Designing an antibody Fv against a PadR family protein

The target is a bacterial transcription regulator, a PadR N-terminal domain-containing protein.

Target sequence: MEPKREPLTESYFYILLCLYSHANHGYGIMQEAGRLSGGRVKIGSGTMYGAVSNMIKKGWIMESDEESEELQNRGQGVKKKQYVLTGEGRRILEEEILRLTELLESAEKVTGSRPLH

Starting Fv, numbered sequentially along each chain: VH: DVQLQESGPSLVKPSQTLSLTCSVTGDYISSDFWSWIRKFPGNRLEYMGYVFSDGDLYYNPSLKSRISITRDTSKNQYYLDLNSVTTEDTATYYCANLPSDYWGQGTLVTVSA VL: DIVLTQSPATLSVTPGNSVSLSCRASQSKRLIIHWYQQKSHESPRLLIKYRRFLASGIPSRFRGRGRGTRFRLSINSVETEDFGMYFCQQATIDDNTFGGGTKLEIK

Backbone model:
Amino acid sequence: MEPKREPLTESYFYILLCLYSHANHGYGIMQEAGRLSGGRVKIGSGTMYGAVSNMIKKGWIMESDEESEELQNRGQGVKKKQYVLTGEGRRILEEEILRLTELLESAEKVTGSRPLH
Amino acid sequence: DVQLQESGPSLVKPSQTLSLTCSVTGDYISSDFWSWIRKFPGNRLEYMGYVFSDGDLYYNPSLKSRISITRDTSKNQYYLDLNSVTTEDTATYYCANLPSDYWGQGTLVTVSA
Amino acid sequence: DIVLTQSPATLSVTPGNSVSLSCRASQSKRLIIHWYQQKSHESPRLLIKYRRFLASGIPSRFRGRGRGTRFRLSINSVETEDFGMYFCQQATIDDNTFGGGTKLEIK
Repeated sequence: MEPKREPLTESYFYILLCLYSHANHGYGIMQEAGRLSGGRVKIGSGTMYGAVSNMIKKGWIMESDEESEELQNRGQGVKKKQYVLTGEGRRILEEEILRLTELLESAEKVTGSRPLH
Repeated sequence: DVQLQESGPSLVKPSQTLSLTCSVTGDYISSDFWSWIRKFPGNRLEYMGYVFSDGDLYYNPSLKSRISITRDTSKNQYYLDLNSVTTEDTATYYCANLPSDYWGQGTLVTVSA
Repeated sequence: DIVLTQSPATLSVTPGNSVSLSCRASQSKRLIIHWYQQKSHESPRLLIKYRRFLASGIPSRFRGRGRGTRFRLSINSVETEDFGMYFCQQATIDDNTFGGGTKLEIK
């Protein structure tokens, strides 16, 4: 039996979305989620790192060995962890996109339909 | 700016292994499907398989006994090996990073005695 | 295995008219459907991803729709640069296939 997956919270959705195209570090994800949501979704650092820890446990994201180019240029050896989607994380994000698309299609059928009678 | 380029032999004999390399340069998308696709005479496309950034693999079931896709991250290259080729494997072979839509220009491989 | 059947195989159209290309799946699943264009001597080009999302740089005259087993690509007011081959692709985890293609040609 495959367990039914709950819909993603908006925070989880935006975290995965921010990793869609490239690796990103926690601060970059928080900034990009704000930009993508028009300022509506603000992920605090505690919530961010709690979500990341959980997603790593689920196998949806993983830490990357690559470092930020900007951090390397500072010469401090300070490294921020970068995160990348796994194949499973990509699958989870894609399933959510399709779920939302089908919800919108259902709403359109009801709200845009001509009378049945 | 991302560029993909296929390289390898243009002629392979039946029963041999077809080996191709895709070289990737530029600011590539690490969380894409690093794919191999071929176009047969008659304009039919076949999705052959991918490797994902975490090493996750997919092979088309019709090819699964003969195909191997591997990646060398230190060289930004990934590879196609197709074993035991026949003339039916004659096609233009593309490497692609999808769905970001970066494609190589394609390389024609002819399988002929 | 999921088979994608595209129809018609060839569609002749006068520029300025609108067309709809069909892609039918052999099984009803929650399918990831992408649409590609391929012109002569070019690599394929992504038009639509995830059934409905325009790819970067694709004009809004292209639209994707569909659910279940029936998917469509519409081109509103066809332009001369639109002629070529069109392919649908489904990309589920355990299956990844292209349709047979529709050739869009000038009437």

All structures and outcomes here are computed predictions, and none has been tested by experiment.

1. Q: How does VH S31R/F52Y/P99S compare with the starting design, the first parent? VH Ser31 hydrogen-bonds with target Leu19, Tyr20 and Arg90, VH Phe52 lies against target Thr86, Gly87 and Arg90, and VH Pro99 grazes target Tyr20 and Arg90. A: It comes out behind in the prediction, and the parent stays. The pose shifts, with VH Arg31 meeting target His22 and VH Tyr52 bonding to the target's Tyr20 backbone. These contacts may not repay the loss of the serine's bonds and of VH Asp32's salt bridge.

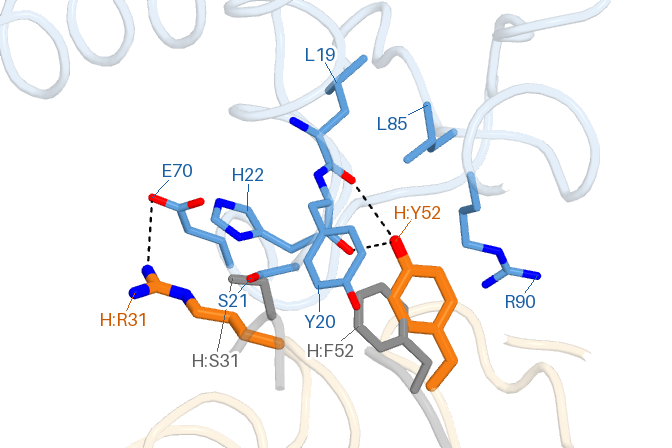
VH S31R/F52Y near target Tyr20, His22 and Arg90, with the old binder laid onto the new pose, old side chains gray, new ones orange and target residues blue. In every panel, a dashed line is a polar contact in that particular model; the text follows the consensus of the predictions, so the two can differ.

2. Q: What does VH Y28I/D32G with VL R30E do? VH Tyr28 brushes target Glu66, while VH Asp32 and VL Arg30 form salt bridges with target Arg90 and Glu102, respectively. A: The prediction puts it behind the parent, with no reliable placement on the target. Both bridging charges are removed, and a glutamate facing target Glu102 would probably be repelled.

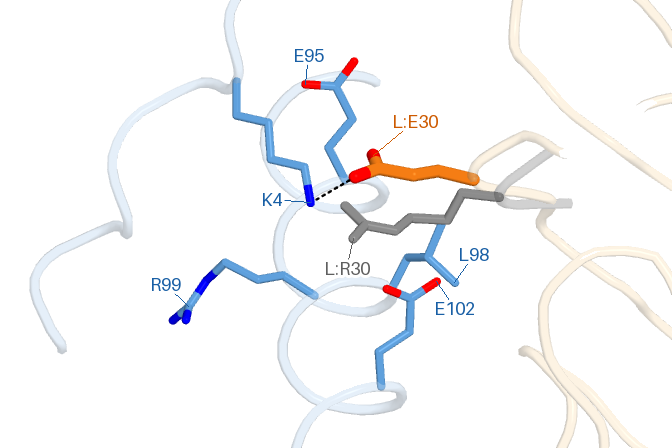
VL R30E near target Leu98, Arg99 and Glu102.

3. Q: What about VH L98F with VL R30I/I93A? VH Leu98 just reaches target Arg90, VL Arg30 lies along target Leu98, Arg99 and Glu102, and VL Ile93 rests against target Arg91. A: This variant falls far behind, and the model cannot dock it convincingly. Isoleucine cannot form a salt bridge and alanine offers little surface, so both VL changes are plausible causes.

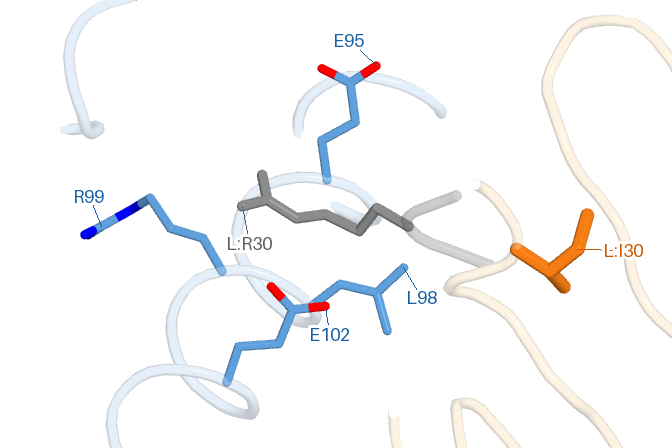
VL R30I near target Leu98, Arg99 and Glu102, with the variant laid onto the parent's pose.

4. Q: How does VH P99S with VL R30H/F53Y fare? VH Pro99 sits lightly by target Tyr20 and Arg90, VL Arg30 pairs with target Glu102, and VL Phe53 covers target Ile97. A: It lands far behind in the prediction, with its position uncertain. Histidine is shorter than arginine and mostly uncharged, so it is probably a poor partner for the glutamate, though the other changes may contribute.

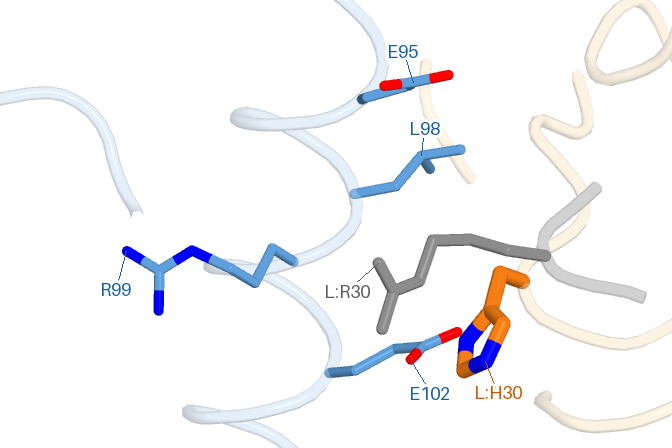
VL R30H near target Leu98, Arg99 and Glu102, with the variant laid onto the parent's pose.

5. Q: What happens with VL L31M alone? VL Leu31 makes only slight contact with target Leu98. A: The design comes out far behind and has no dependable pose. So small a contact does not explain this. The branched leucine may help shape the loop that carries VL Arg30 and Ile32.

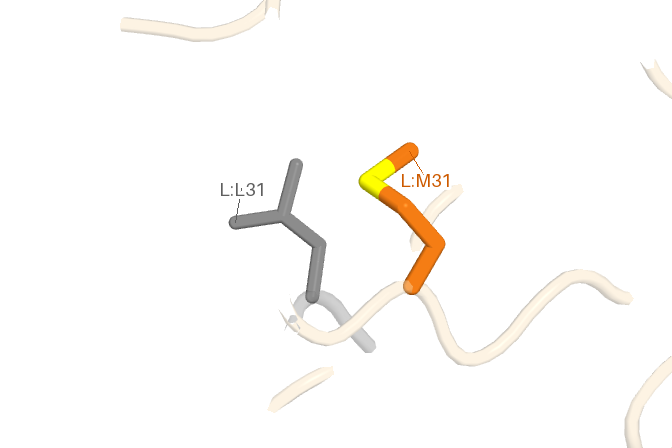
VL L31M, with no target residue close enough to be drawn.

6. Q: Where does VH S31G/D54N/P99H stand? VH Ser31 bonds with target Leu19, Tyr20 and Arg90, which VH Pro99 partly skims. VH Asp54 touches target Met62 and Thr86 and bonds to the target's Gly87 backbone. A: The parent stays, as the variant comes out behind. VH His99 hydrogen-bonds to target Tyr20 and Arg90, but VH Gly31 and Asn54 make no lasting contact, and VL Phe53 leaves target Ile97. The losses seem to outweigh the new bonds.

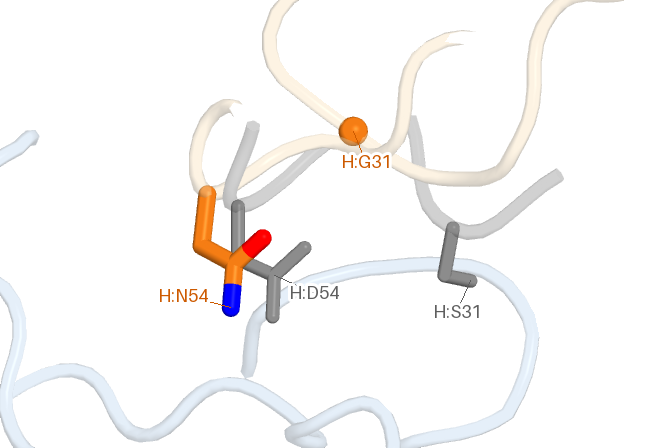
VH S31G/D54N, with the old binder laid onto the new pose and no target residue close enough to be drawn.

7. Q: What follows from VH S31I/D54Y with VL I32F/Y50P? VH Ser31 and Asp54 bond to the target's backbone, and VL Ile32 sits against target Glu94 and Leu98. VL Tyr50 bonds to target Tyr20 and Glu94 and leans on target Ile97. A: Far behind is where the prediction puts it, with no trustworthy pose. Proline lacks tyrosine's ring and hydroxyl and restricts the backbone, making it a likely culprit among the four.

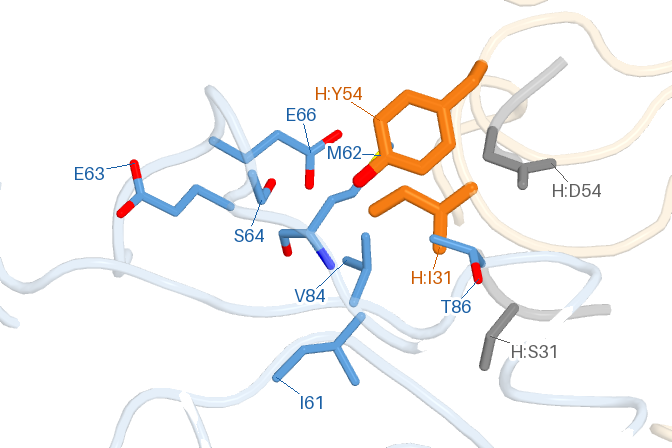
VH S31I/D54Y near target Met62, Val84 and Thr86, with the variant laid onto the parent's pose.

8. Q: And VH Y28S/S31N/D32E with VL Y50N? VH Tyr28 skims target Glu66, VH Ser31 and Asp32 engage target Arg90, and VL Tyr50 spans target Tyr20, Glu94 and Ile97. A: It comes out far behind, and the model is unsure where it sits. Asparagine can hydrogen-bond but probably cannot match tyrosine's reach and surface. No single change is isolated.

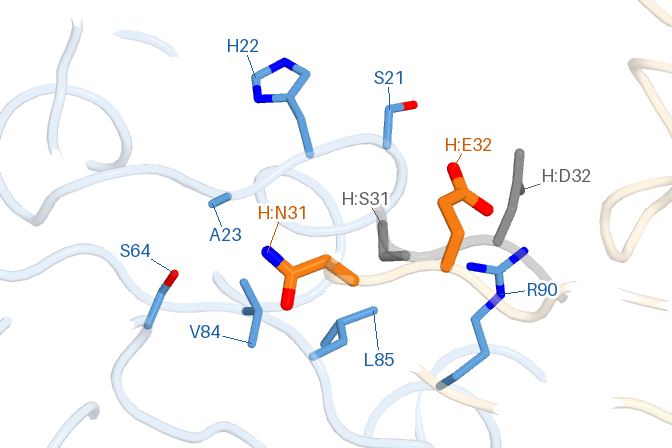
VH S31N/D32E near target Ser21, His22 and Arg90, with the variant laid onto the parent's pose.

9. Q: How does VH Y28S/D54L/L98M do? VH Tyr28 and Leu98 graze target Glu66 and Arg90, respectively, and VH Asp54 contacts target Met62, Thr86 and Gly87. A: It comes out ahead in the prediction and becomes the parent. VH Leu54 settles against target Met62, Val84 and Thr86, a largely nonpolar patch that may suit leucine better than aspartate. The VH Met98 backbone bonds to target Arg90, while VH Ser28 has no stable contact. The gain belongs to the set, and comes despite the loss of VH Asp32's salt bridge.

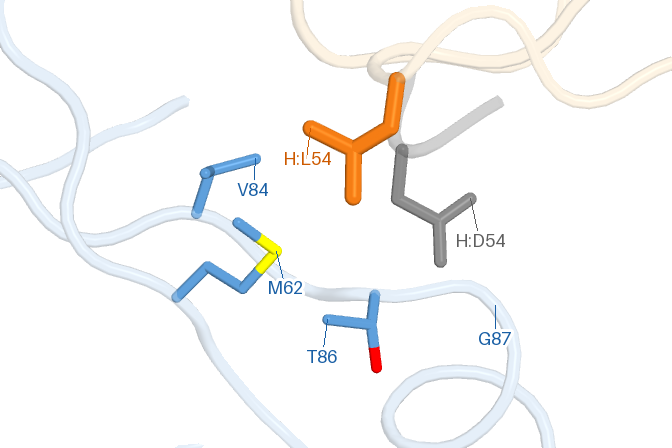
VH D54L near target Met62, Val84, Thr86 and Gly87.

10. Q: What is the effect of VH S30F/S31K/F52N with VL R51K? VH Ser30 has no regular partner, VH Ser31 meets target Ser21 and His22, and VH Phe52 covers target Leu85 to Gly87. VL Arg51 touches target Leu98 and pairs with target Glu102. A: The variant ends up behind and is set aside. VH Phe30 only brushes the target, VH Lys31 keeps just the target His22 contact, and VH Asn52 disengages. VL Lys51 moves to target Thr101 and Glu105, so keeping a charge need not keep its partner. Lost packing at VH 52 may also matter.

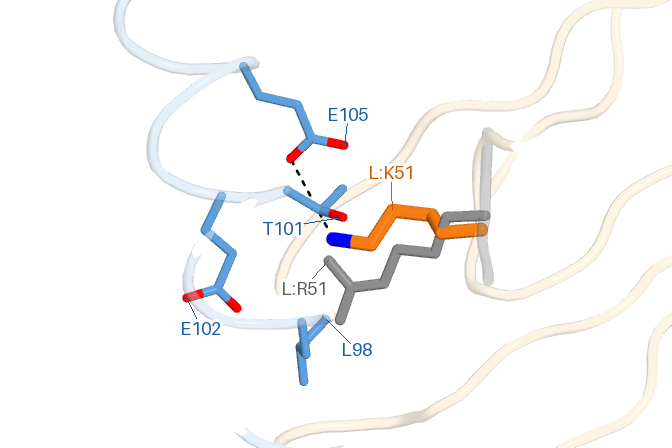
VL R51K near target Leu98, Thr101, Glu102 and Glu105.

11. Q: What does VH D32T do by itself? In this parent, VH Asp32 is only just in contact with target Arg90. A: The prediction puts it ahead, and it is carried forward. VH Thr32 nestles against target Ser21. With the salt bridge already gone, a small neutral side chain probably fits better than an unpaired charge.

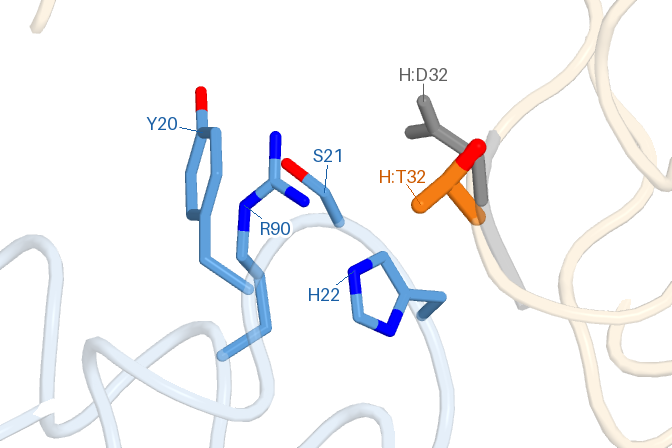
VH D32T near target Tyr20, Ser21, His22 and Arg90.

12. Q: How does VH P99G compare? VH Pro99 lightly touches target Tyr20 and Arg90. A: Glycine comes out behind, so the parent stays. It still grazes target Tyr20, but the bonds from VH Met98 to target Arg90 and from VL Tyr50 to target Tyr20 disappear. A more flexible loop may hold its neighbours less well.

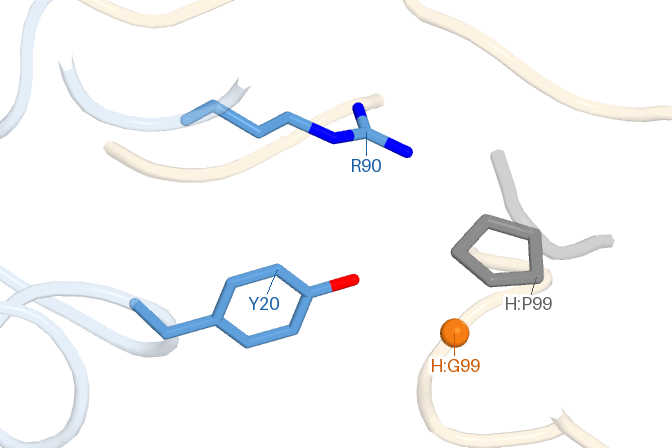
VH P99G near target Tyr20 and Arg90.

13. Q: What about VH P99L, at the same proline beside target Tyr20 and Arg90? A: Leucine also finishes behind the parent. It skims target Tyr20, while VH Met98 loses its bond and VL Tyr50 and Phe53 lose packing. Nonpolar bulk apparently disturbs this spot without offering the nearby polar groups anything.

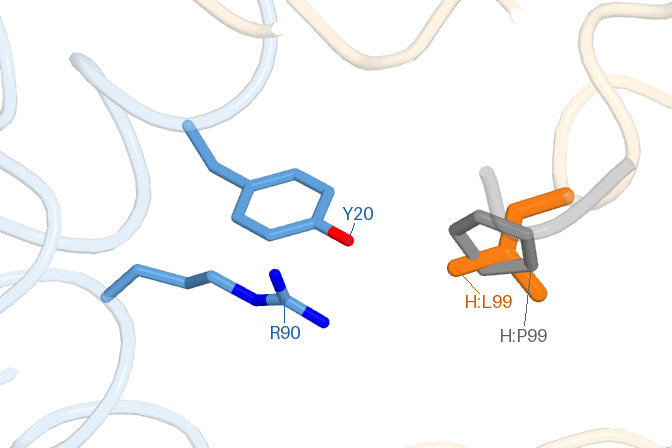
VH P99L near target Tyr20 and Arg90.

14. Q: How does VH F52L/S53N/L54K/P99N fare? VH Phe52 covers target Leu85 to Gly87, VH Ser53 grazes target Val84 and Leu85, and VH Leu54 meets target Val84 and Thr86. VH Pro99 borders target Tyr20 and Arg90. A: This set comes out ahead and is the new parent. VH Leu52 takes over the target's Met62, Val84 and Thr86 patch, VH Asn53 brushes it, and VH Lys54 has no settled contact. VH Asn99 bonds to target Arg90 and the Tyr20 backbone. VH Ser28 and Ser31 gain bonds to target Glu66 and Ala23, respectively, though the VH Thr32 contact and Met98 bond go. Nonpolar packing combined with a compact polar residue at VH 99 may explain the gain.

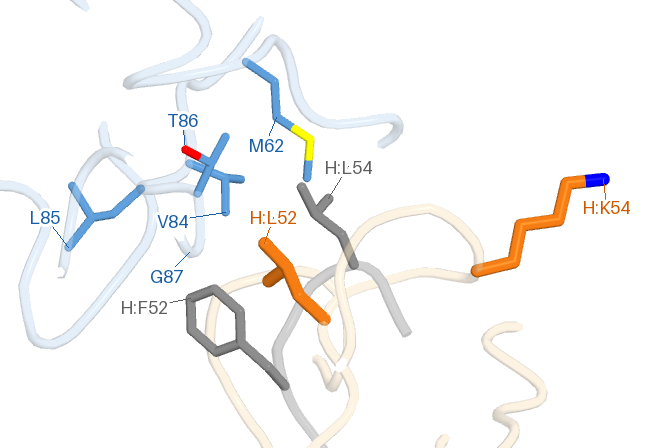
VH F52L/L54K near target Met62, Val84, Leu85, Thr86 and Gly87.

15. Q: What comes of VH F33Y/L52Y with VL I93G? VH Phe33 lies over target Leu85 to Gly87 and Arg90, VH Leu52 on target Met62, Val84 and Thr86, and VL Ile93 on target Gly87 and Arg91. A: It comes out behind and is not kept. VH Tyr52 bonds to the target's Leu85 backbone, but VH Tyr33 makes only faint contact and VL Gly93 none that lasts. The new bond probably cannot make up for the packing given up.

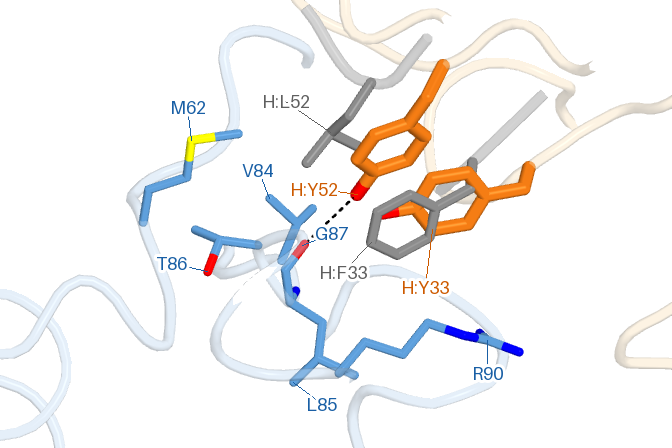
VH F33Y/L52Y near target Met62, Val84 to Gly87, and Arg90.

16. Q: Where does VH L52F with VL R30L/R51S stand? VH Leu52 sits on target Met62, Val84 and Thr86, while both VL arginines touch target Leu98 and form salt bridges with target Glu102. A: The prediction leaves it far behind. VH Phe52 still packs, against target Val84 to Thr86, and VL Leu30 keeps target Leu98, but VL Ser51 lets go. Losing both salt bridges is the likeliest cause, and VL Tyr50 and Phe53 also lose packing.

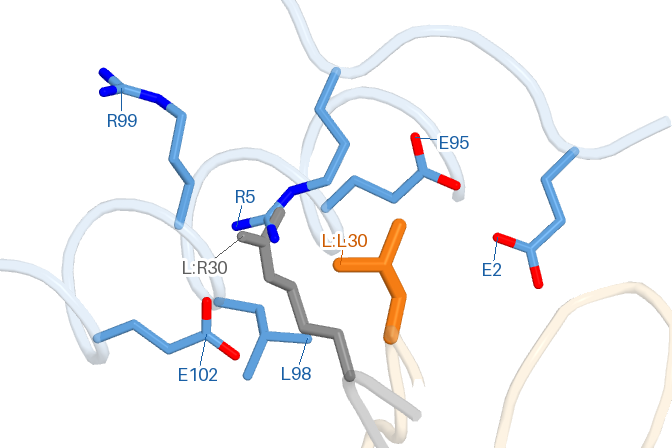
VL R30L near target Leu98, Arg99 and Glu102.

The best design is the one from trial 14, which comes out far ahead of the start and has a confidently predicted interface. It carries VH Y28S/D32T/F52L/S53N/D54K/L98M/P99N, with VL unchanged.

Final sequence: VH: DVQLQESGPSLVKPSQTLSLTCSVTGDSISSTFWSWIRKFPGNRLEYMGYVLNKGDLYYNPSLKSRISITRDTSKNQYYLDLNSVTTEDTATYYCANMNSDYWGQGTLVTVSA VL: DIVLTQSPATLSVTPGNSVSLSCRASQSKRLIIHWYQQKSHESPRLLIKYRRFLASGIPSRFRGRGRGTRFRLSINSVETEDFGMYFCQQATIDDNTFGGGTKLEIK

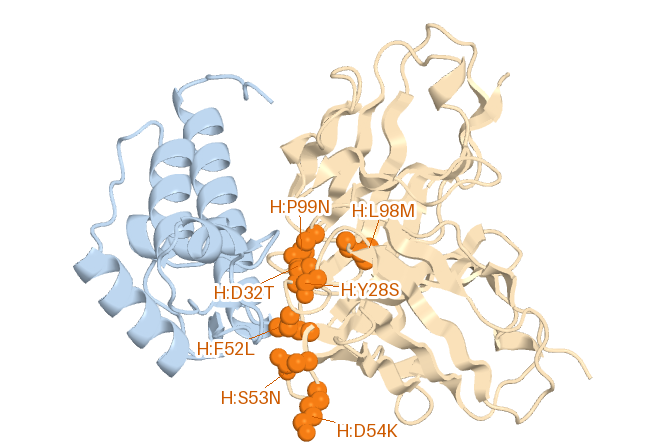
The whole final complex, with the target pale blue, the binder pale orange and side chains that differ from the start as orange spheres.

What does this target want from a binder? Along the target helix bearing Glu94, Ile97, Leu98 and Glu102, the predictions favor arginines at VL 30 and 51 facing Glu102, and tyrosine at VL 50 linking target Tyr20 and Glu94. They also favor nonpolar side chains at VL 32 and 53, and leucine at VL 31. Every variant with a VL change came out behind, although only L31M was tested alone.

Over target Met62 and Val84 to Arg91, the predictions favor nonpolar cover from VH Phe33, VH Leu52 and VL Ile93. Around target Tyr20 to Ala23 and Arg90, they favor compact polar residues: VH Ser31, Thr32 and Asn99. They weigh against glycine or leucine at VH 99 and, less certainly because other changes came along, against replacing VH Ser31, putting tyrosine or asparagine at VH 52, or removing the positive charges that face target Glu102.